A Nanobody Against the Ribosomal Processing Cysteine Protease Prp of Mageeibacillus indolicus

Target, Prp: MITVTFHSLAAESQLNGFSLVGHAGYAKPGQPDIVCAALTALSTGTIGTLQDILQVPIAYEVEDGNIACMVRTDGLDAGKLHDVDLILRSLQLAVQQIELSYGDEYVKIN
Starting nanobody, with both chains numbered sequentially as shown: QVQLVESGGGLVQAGGSLRLSCAASGSDLSDFLTGWYRQAPGKQRELVAAIFISDFADYADSVKGRFTLSRDNAKNTVYLQMNSLKPEDTAVYYCNVAYQRDYWGQGTQVTVSS

The two are predicted to dock like this:
Amino acid sequence: MITVTFHSLAAESQLNGFSLVGHAGYAKPGQPDIVCAALTALSTGTIGTLQDILQVPIAYEVEDGNIACMVRTDGLDAGKLHDVDLILRSLQLAVQQIELSYGDEYVKIN
Amino acid sequence: QVQLVESGGGLVQAGGSLRLSCAASGSDLSDFLTGWYRQAPGKQRELVAAIFISDFADYADSVKGRFTLSRDNAKNTVYLQMNSLKPEDTAVYYCNVAYQRDYWGQGTQVTVSS
């Protein structure tokens, strides 16, 4: 199972990061896992959007069973914070659709 | 349910040190990224530092070289060692492991006098 967490600056506040931990376990041993592949593409695409398109400072980690990203919020104006939140909520929606399609035994949002 | 307790704040003179603690119950901090945040009066809350699952730590530019994150998995606790404190570090400090619907403590006040 992959556990997906979205980080926020404060309770009921704007999102500033995400974490994906674990493995889906959808595929048979020795075969590509399409659930893992989908989440890796979405999460690394989101990292690329934050870094290369929006050009906000981030820290991130991409390892087997561990993908995480945090936006450095110090010095960002309200417009950049809005855009970060929008991009991360788009990822959240996409992950919710994967959870719905494959079941929460493979992907679960905390 | 997860509860986070921040402690270790206080009043210190500029150039002094404090160590903040973030202790968790109901969840294992080693399974998740942990962030330290701060909020000064009239300012937005900002990320100060984060420790990733691999123990990689990242810091805001304003605190690099002065603050150090560490984790004690046996105590389910993350520490923020703050050295060379400045008046601009005055804020309420919060730790967060960020679950859906966010679990935040009350924070711990740090006041740095000139």

All structures and binding effects described here were computed by models, and none should be taken as an experimental finding.

The first variant carried D102Q, in CDR3 of the starting nanobody, which served as the first parent. Set against that parent, it was predicted to be equivalent, and the parent was kept. Asp102 had hydrogen-bonded to the target's Ser8. Gln102 kept a bond to Ser8, added one to that residue's backbone, and packed against His7. Elsewhere, Tyr99 lost its contact with the target's Asn110 and Trp104 its contact with Ala11. A neutral amide probably suits this polar spot about as well as an acid does.

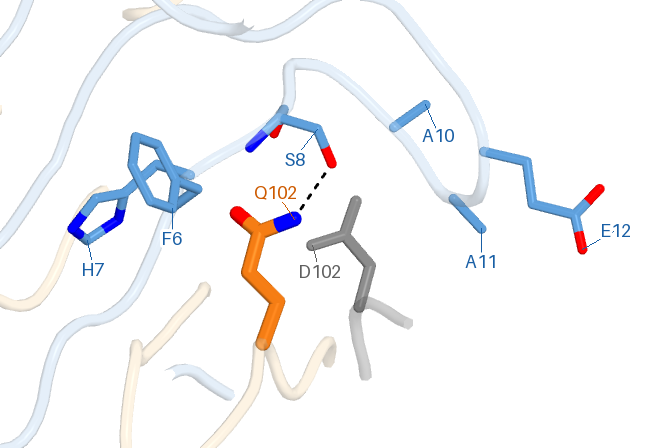
D102Q, with the old side chain in gray, the new one in orange and the target's residues, among them His7 and Ser8, in blue. These views use one predicted model apiece and draw its polar contacts as dashes; the text follows the consensus of the predictions, so the two can differ.

The next variant combined L33Q in CDR1, I53S in CDR2 and A98Y in CDR3. Versus the parent, it was predicted to bind far worse, and it was dropped. Leu33 had packed on the target's His7 and Met70, Ile53 on Val21 and Asn66, and Ala98 on His7. None of the three replacements could be placed reliably in the model. Two greasy side chains had become polar and a small one large, any of which might have hurt; the combination does not show which did.

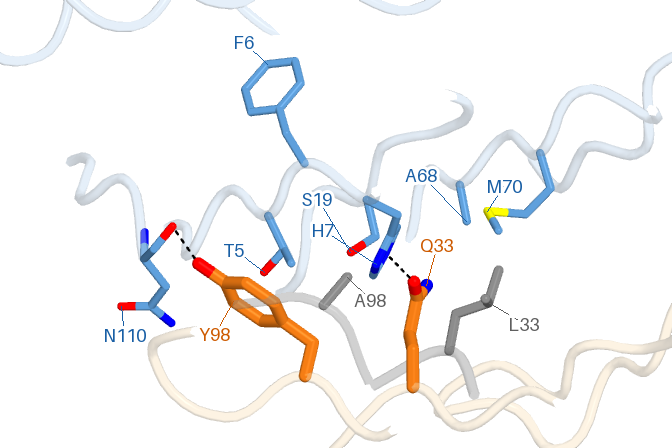
L33Q and A98Y, drawn with target residues including His7, Ala68 and Met70.

A98L, a single substitution in CDR3, came next. Its predicted verdict was strongly destabilizing for binding, and Ala98 stayed. The alanine's small methyl group had rested against the target's His7, whereas the model gave Leu98 no dependable position. The likeliest reason is size, since leucine is much bulkier than alanine and just as nonpolar.

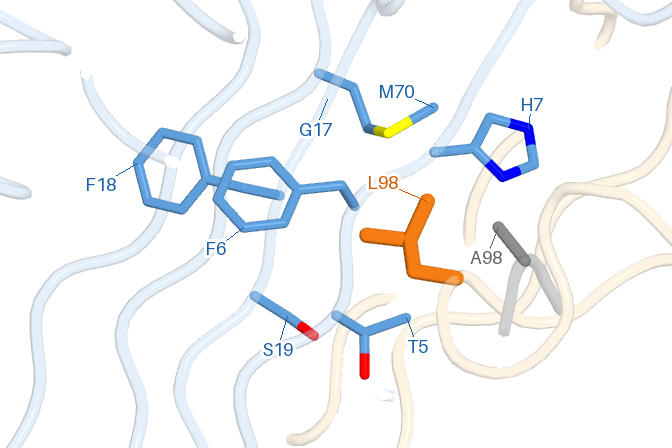
A98L, drawn with target residues including Thr5, His7 and Met70.

F52P replaced an aromatic residue in CDR2. Set against the parent, it was predicted to be far worse, and it was not carried forward. Phe52 had spread over the target's Ala59, Tyr60, Glu61 and Ala68, a broad contact for one side chain. Pro52 had no trustworthy placement. Proline is smaller and lacks the aromatic ring, so it probably could not cover the same surface.

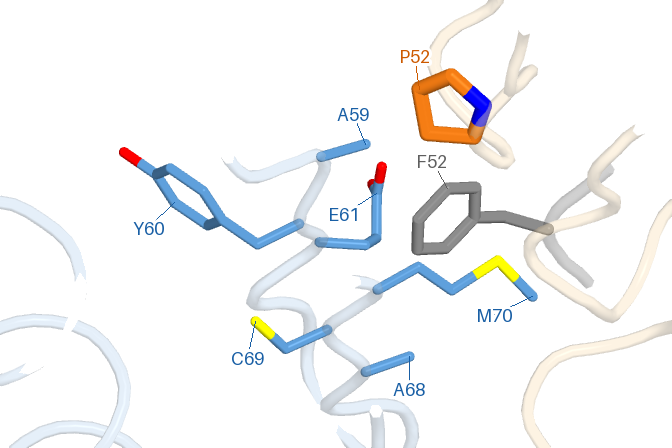
F52P, drawn with target residues including Ala59, Tyr60, Glu61 and Ala68.

D58Q altered the far end of CDR2. Versus the parent, this variant was predicted to bind far worse, and Asp58 was retained. The aspartate had packed on the target's Ala59 and formed a salt bridge with Arg72. Glutamine is polar but uncharged, so it cannot form that salt bridge, and the model found no settled pose for it. Loss of the negative charge opposite an arginine is the probable cause.

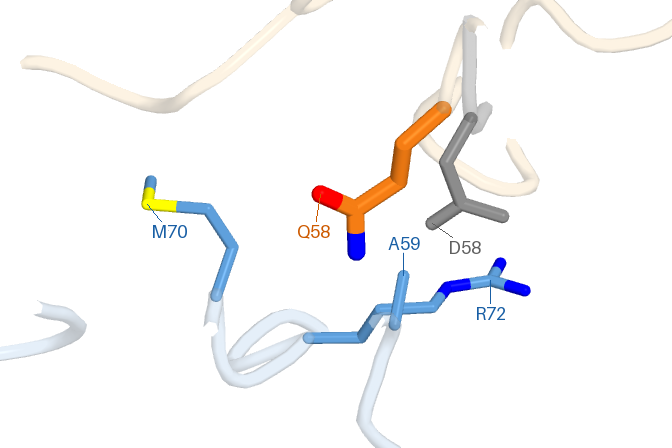
D58Q, drawn with the target's Ala59, Met70 and Arg72.

R101G removed a long, charged side chain from CDR3. The predicted verdict was stabilizing for binding, and the variant became the new parent. Arg101 had made no lasting contact with the target, and Gly101 came only marginally close to Thr5 and Asn110. The old arginine was therefore dispensable as a contact, but the contacts do not explain why its removal should have helped.

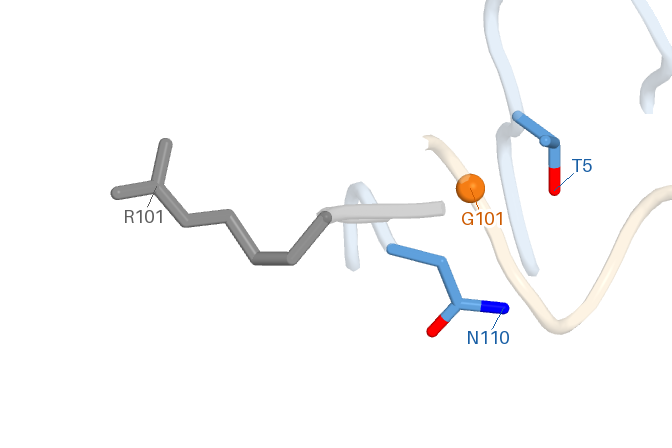
R101G, with the old binder laid onto the new pose beside the target's Thr5 and Asn110.

S54R placed a large basic residue in CDR2 of the new parent. Set against that parent, it was predicted to be far worse, and Ser54 was kept. The serine had hydrogen-bonded to the target's Glu61. Arg54 instead packed on Glu61 and Glu63 and formed a salt bridge with Glu63. On charge alone this looks favorable, so the contacts do not account for the loss; the much greater size of arginine may be part of it.

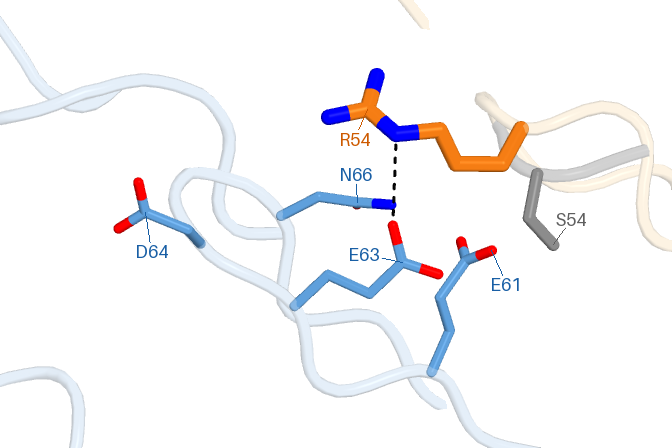
S54R, drawn with target residues including Glu61 and Glu63.

The following variant joined L33I, I53R and A98I. Versus the parent, it was predicted to bind far worse, and none of the three was carried forward. In this parent Leu33 packed on the target's Met70 and Ala98 on Thr5. Ile33 made only faint contact with Ser19 and Ala68, Arg53 kept Val21 but lost Asn66, and Ile98 packed on His7 and Met70. Asp102 also lost its hydrogen bond to Ser8. Thinner contacts at several points fit the result, but the damage cannot be assigned to any one substitution.

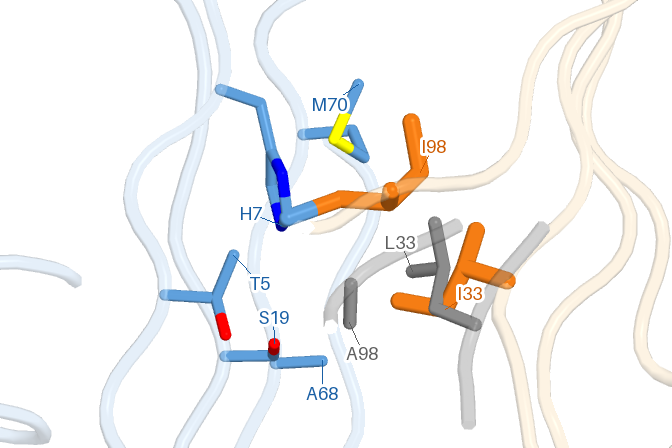
L33I and A98I, drawn with target residues including Thr5, His7 and Met70.

L33F put an aromatic ring in CDR1. Its predicted verdict was destabilizing for binding, and Leu33 remained. Phe33 still packed on the target's Met70 and added His7, but Arg45 and Trp104, both in the framework, lost their contacts with Ala10. The larger ring may have fitted only at the expense of these neighbors.

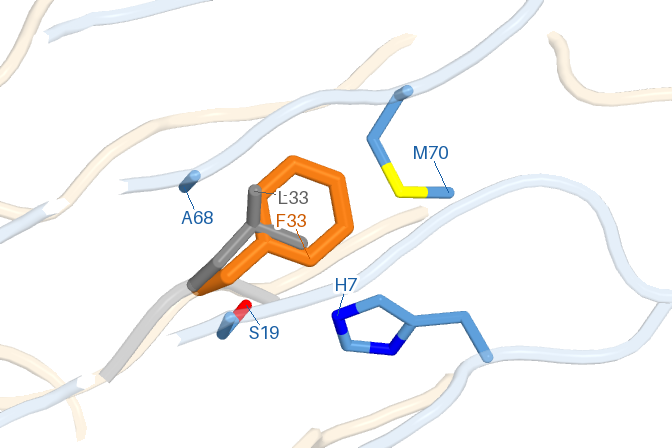
L33F, drawn with target residues including His7 and Met70.

L33I tested a branched aliphatic residue at the same place, this time alone. Set against the parent, it was predicted to be equivalent, and the parent was left unchanged. Ile33 packed on the target's His7 as well as Met70, while Phe52 lost its contact with Tyr60. Isoleucine matches leucine in size and greasiness, which probably explains the even result.

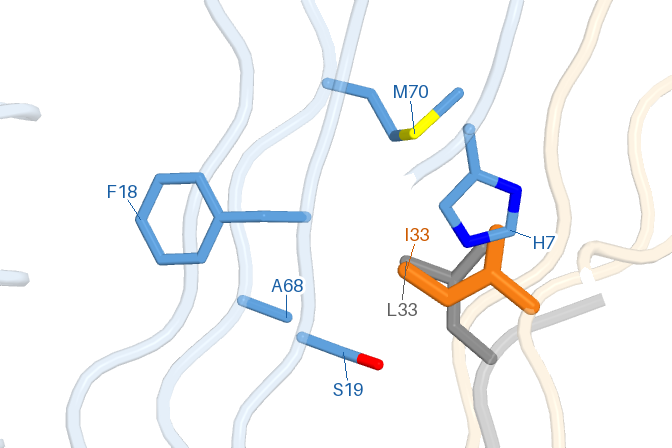
L33I, drawn with target residues including His7 and Met70.

L33V shortened the side chain a little further. Versus the parent, it was predicted to bind equally well, and Leu33 again stayed. Val33 packed on the target's His7 and Met70. In CDR3, however, Ala98 lost its contact with Thr5, and Asp102 its hydrogen bond to Ser8. Valine is still nonpolar, so it presumably satisfied the same greasy surface.

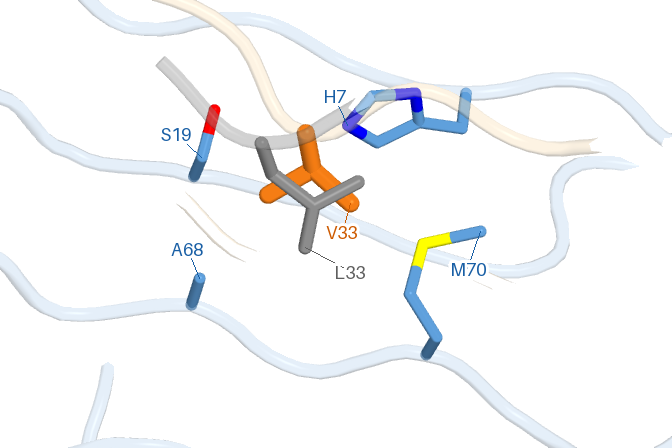
L33V, drawn with target residues including His7 and Met70.

I53K exchanged a nonpolar CDR2 residue for a basic one. The predicted verdict was destabilizing for binding, and the substitution was dropped. Ile53 had packed on both Val21 and Asn66 of the target, but Lys53 kept only Asn66. Losing nonpolar contact with the valine is a reasonable explanation.

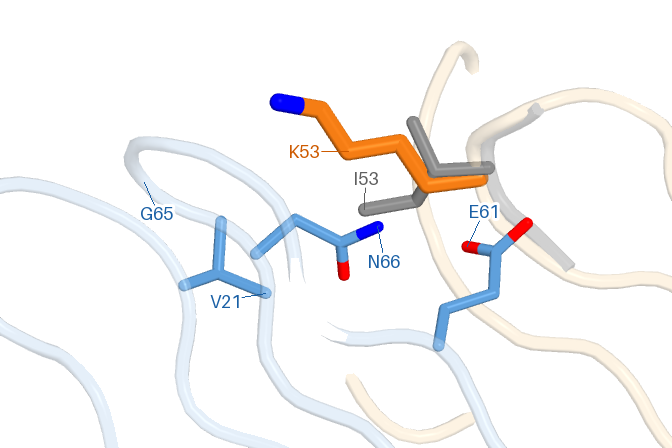
I53K, drawn with target residues including Val21 and Asn66.

A50M enlarged a small residue at the start of CDR2. Set against the parent, it was predicted to be worse, and Ala50 was kept. The alanine had scarcely met the target's Met70, whereas Met50 packed on it firmly. In exchange, Leu33 and Phe52 both lost their contacts with Met70, though Leu33 gained Ala68. The longer side chain probably displaced its neighbors from a surface they already covered.

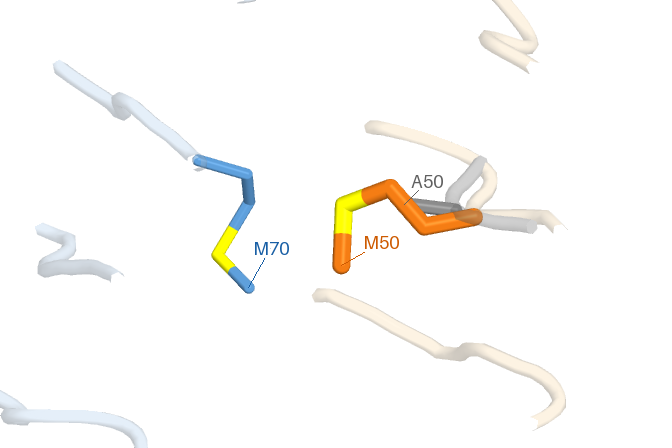
A50M, drawn with the target's Met70.

A98V made a modest increase in size in CDR3. Versus the parent, it was predicted to bind far worse, and Ala98 was retained. Val98 kept the contact with the target's Thr5 and added His7, so the contacts offer no explanation for so large a loss. The extra bulk may be poorly tolerated when introduced alone.

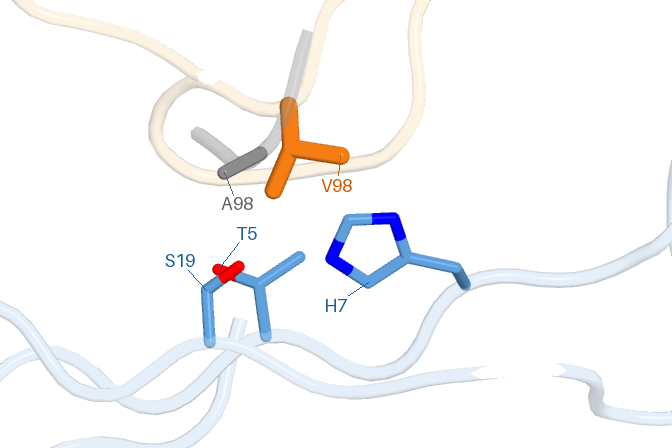
A98V, drawn with the target's Thr5, His7 and Ser19.

The next variant brought together I53R, A98I and D102Q. Its predicted verdict was stabilizing for binding, and it became the new parent with all three substitutions. Arg53 kept the packing of Ile53 on the target's Val21 and Asn66 and added a hydrogen bond from its backbone to Glu61. Ile98 packed on Thr5 and His7, where Ala98 had met only Thr5. Gln102 gave up contacts of Asp102 with Ala11 and the backbone of Glu12, but packed on His7 and bonded to both the side chain and the backbone of Ser8. This fuller set of contacts fits the gain, though no single substitution can be credited with it.

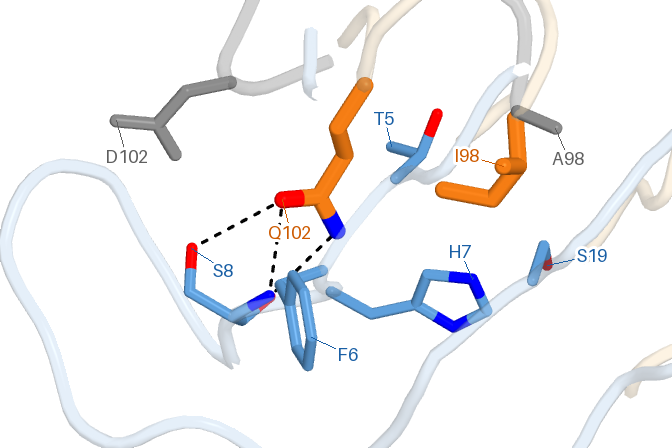
A98I and D102Q, with the old binder laid onto the new pose beside target residues including Thr5, His7 and Ser8.

F32S replaced an aromatic residue in CDR1 with a small polar one. Set against the parent, it was predicted to be better, and it was carried forward as the new parent. Neither Phe32 nor Ser32 had a steady contact with the target, so the interface gives no direct reason for the improvement.

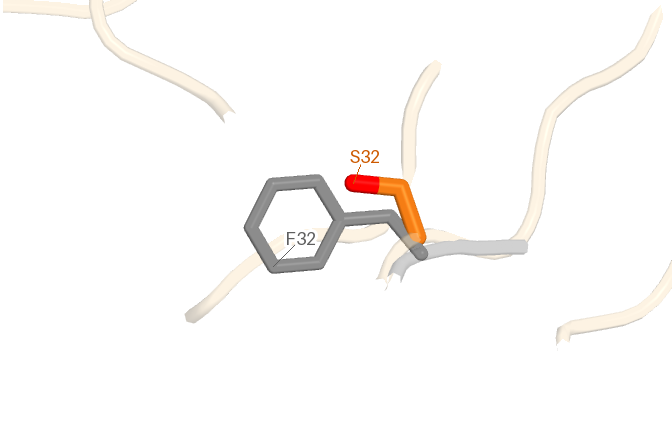
F32S, a position with no target residue close enough to be drawn.

Q100K introduced a positive charge in CDR3. Versus the parent, it was predicted to bind equally well, and Gln100 stayed. The glutamine had come only loosely near the target's Thr3, Thr5 and Asn110. Lys100 gained a hydrogen bond to Asn110, but from its backbone, so the new charge seems to have had little to do at this site.

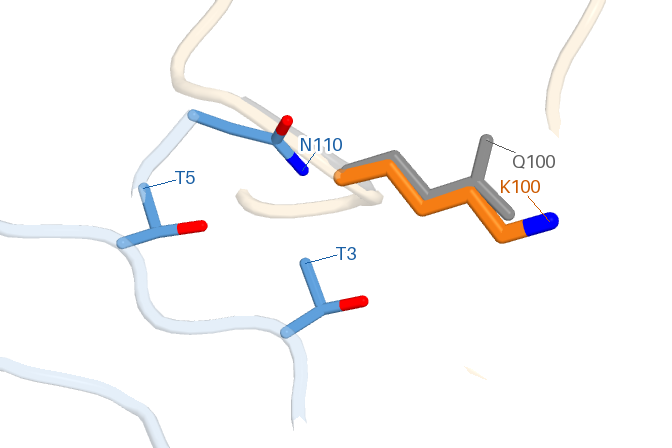
Q100K, drawn with the target's Thr3, Thr5 and Asn110.

D58N returned to the end of CDR2. The predicted verdict was strongly destabilizing for binding, and Asp58 was kept. Asn58 still packed on the target's Ala59 and hydrogen-bonded to Arg72, but the salt bridge was gone. The nearby Asp61 of the binder lost its own salt bridge with Arg72 as well. Asparagine is close to aspartate in size, so the missing negative charge is the likeliest cause.

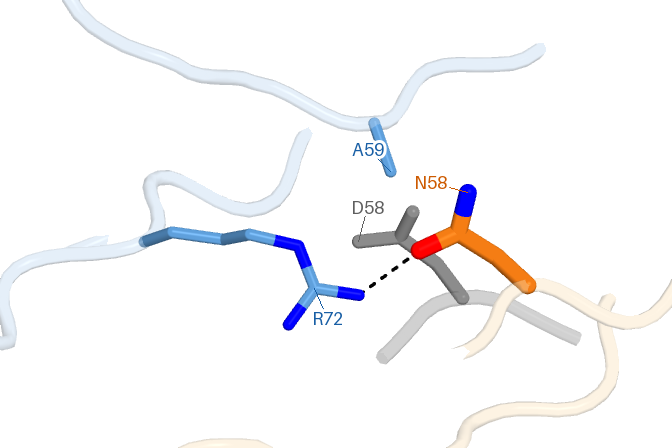
D58N, drawn with the target's Ala59 and Arg72.

The best design overall therefore carried F32S, I53R, A98I, R101G and D102Q, and was predicted to bind far better than the starting nanobody.

Final nanobody: QVQLVESGGGLVQAGGSLRLSCAASGSDLSDSLTGWYRQAPGKQRELVAAIFRSDFADYADSVKGRFTLSRDNAKNTVYLQMNSLKPEDTAVYYCNVIYQGQYWGQGTQVTVSS

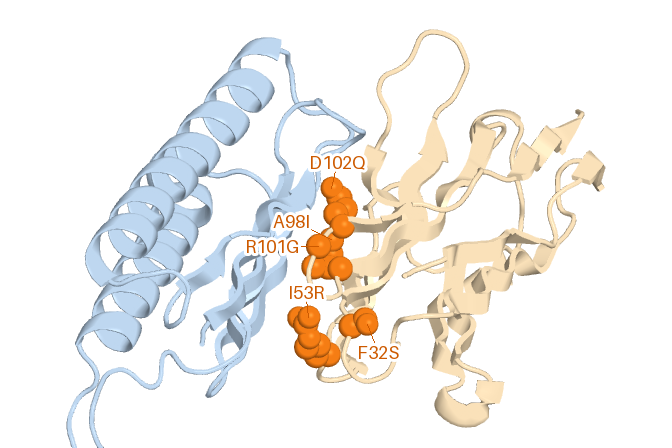
The whole final complex, with the target in pale blue, the binder in pale orange and the side chains that differ from the start as orange spheres.

For this target, the predictions favor a binder that sets a nonpolar center beside a well-placed negative charge. At position 33, facing Met70 of the target, a medium-sized aliphatic residue is favored: leucine, isoleucine and valine ranked alike, while phenylalanine was worse. At position 52 the broad contact of phenylalanine appears valuable, although proline was the only alternative tried. Position 50 favors alanine over methionine, which crowded its neighbors.

Position 58 calls for aspartate opposite the target's Arg72. Both uncharged amides were predicted to be far worse, even when asparagine kept a hydrogen bond. Position 54 favors a small serine near Glu61 over a bulky arginine, despite the acidic surroundings.

Other lessons depend on context. At position 53, isoleucine served well and lysine was worse; arginine appeared in one failed combination and one successful one. At position 98, leucine and valine were each far worse alone, while isoleucine succeeded only alongside I53R and D102Q and was never tested by itself. Glutamine at 102 was neutral alone and suits the polar surface at Ser8. Away from firm contacts, glycine at 101 and serine at 32 were favored for reasons the interface does not reveal.

What the predictions advise against is removing the charge at 58, adding bulk at 50 or 54, and enlarging 98 in isolation. They also caution that a new contact, even a salt bridge, is no guarantee of stronger predicted binding.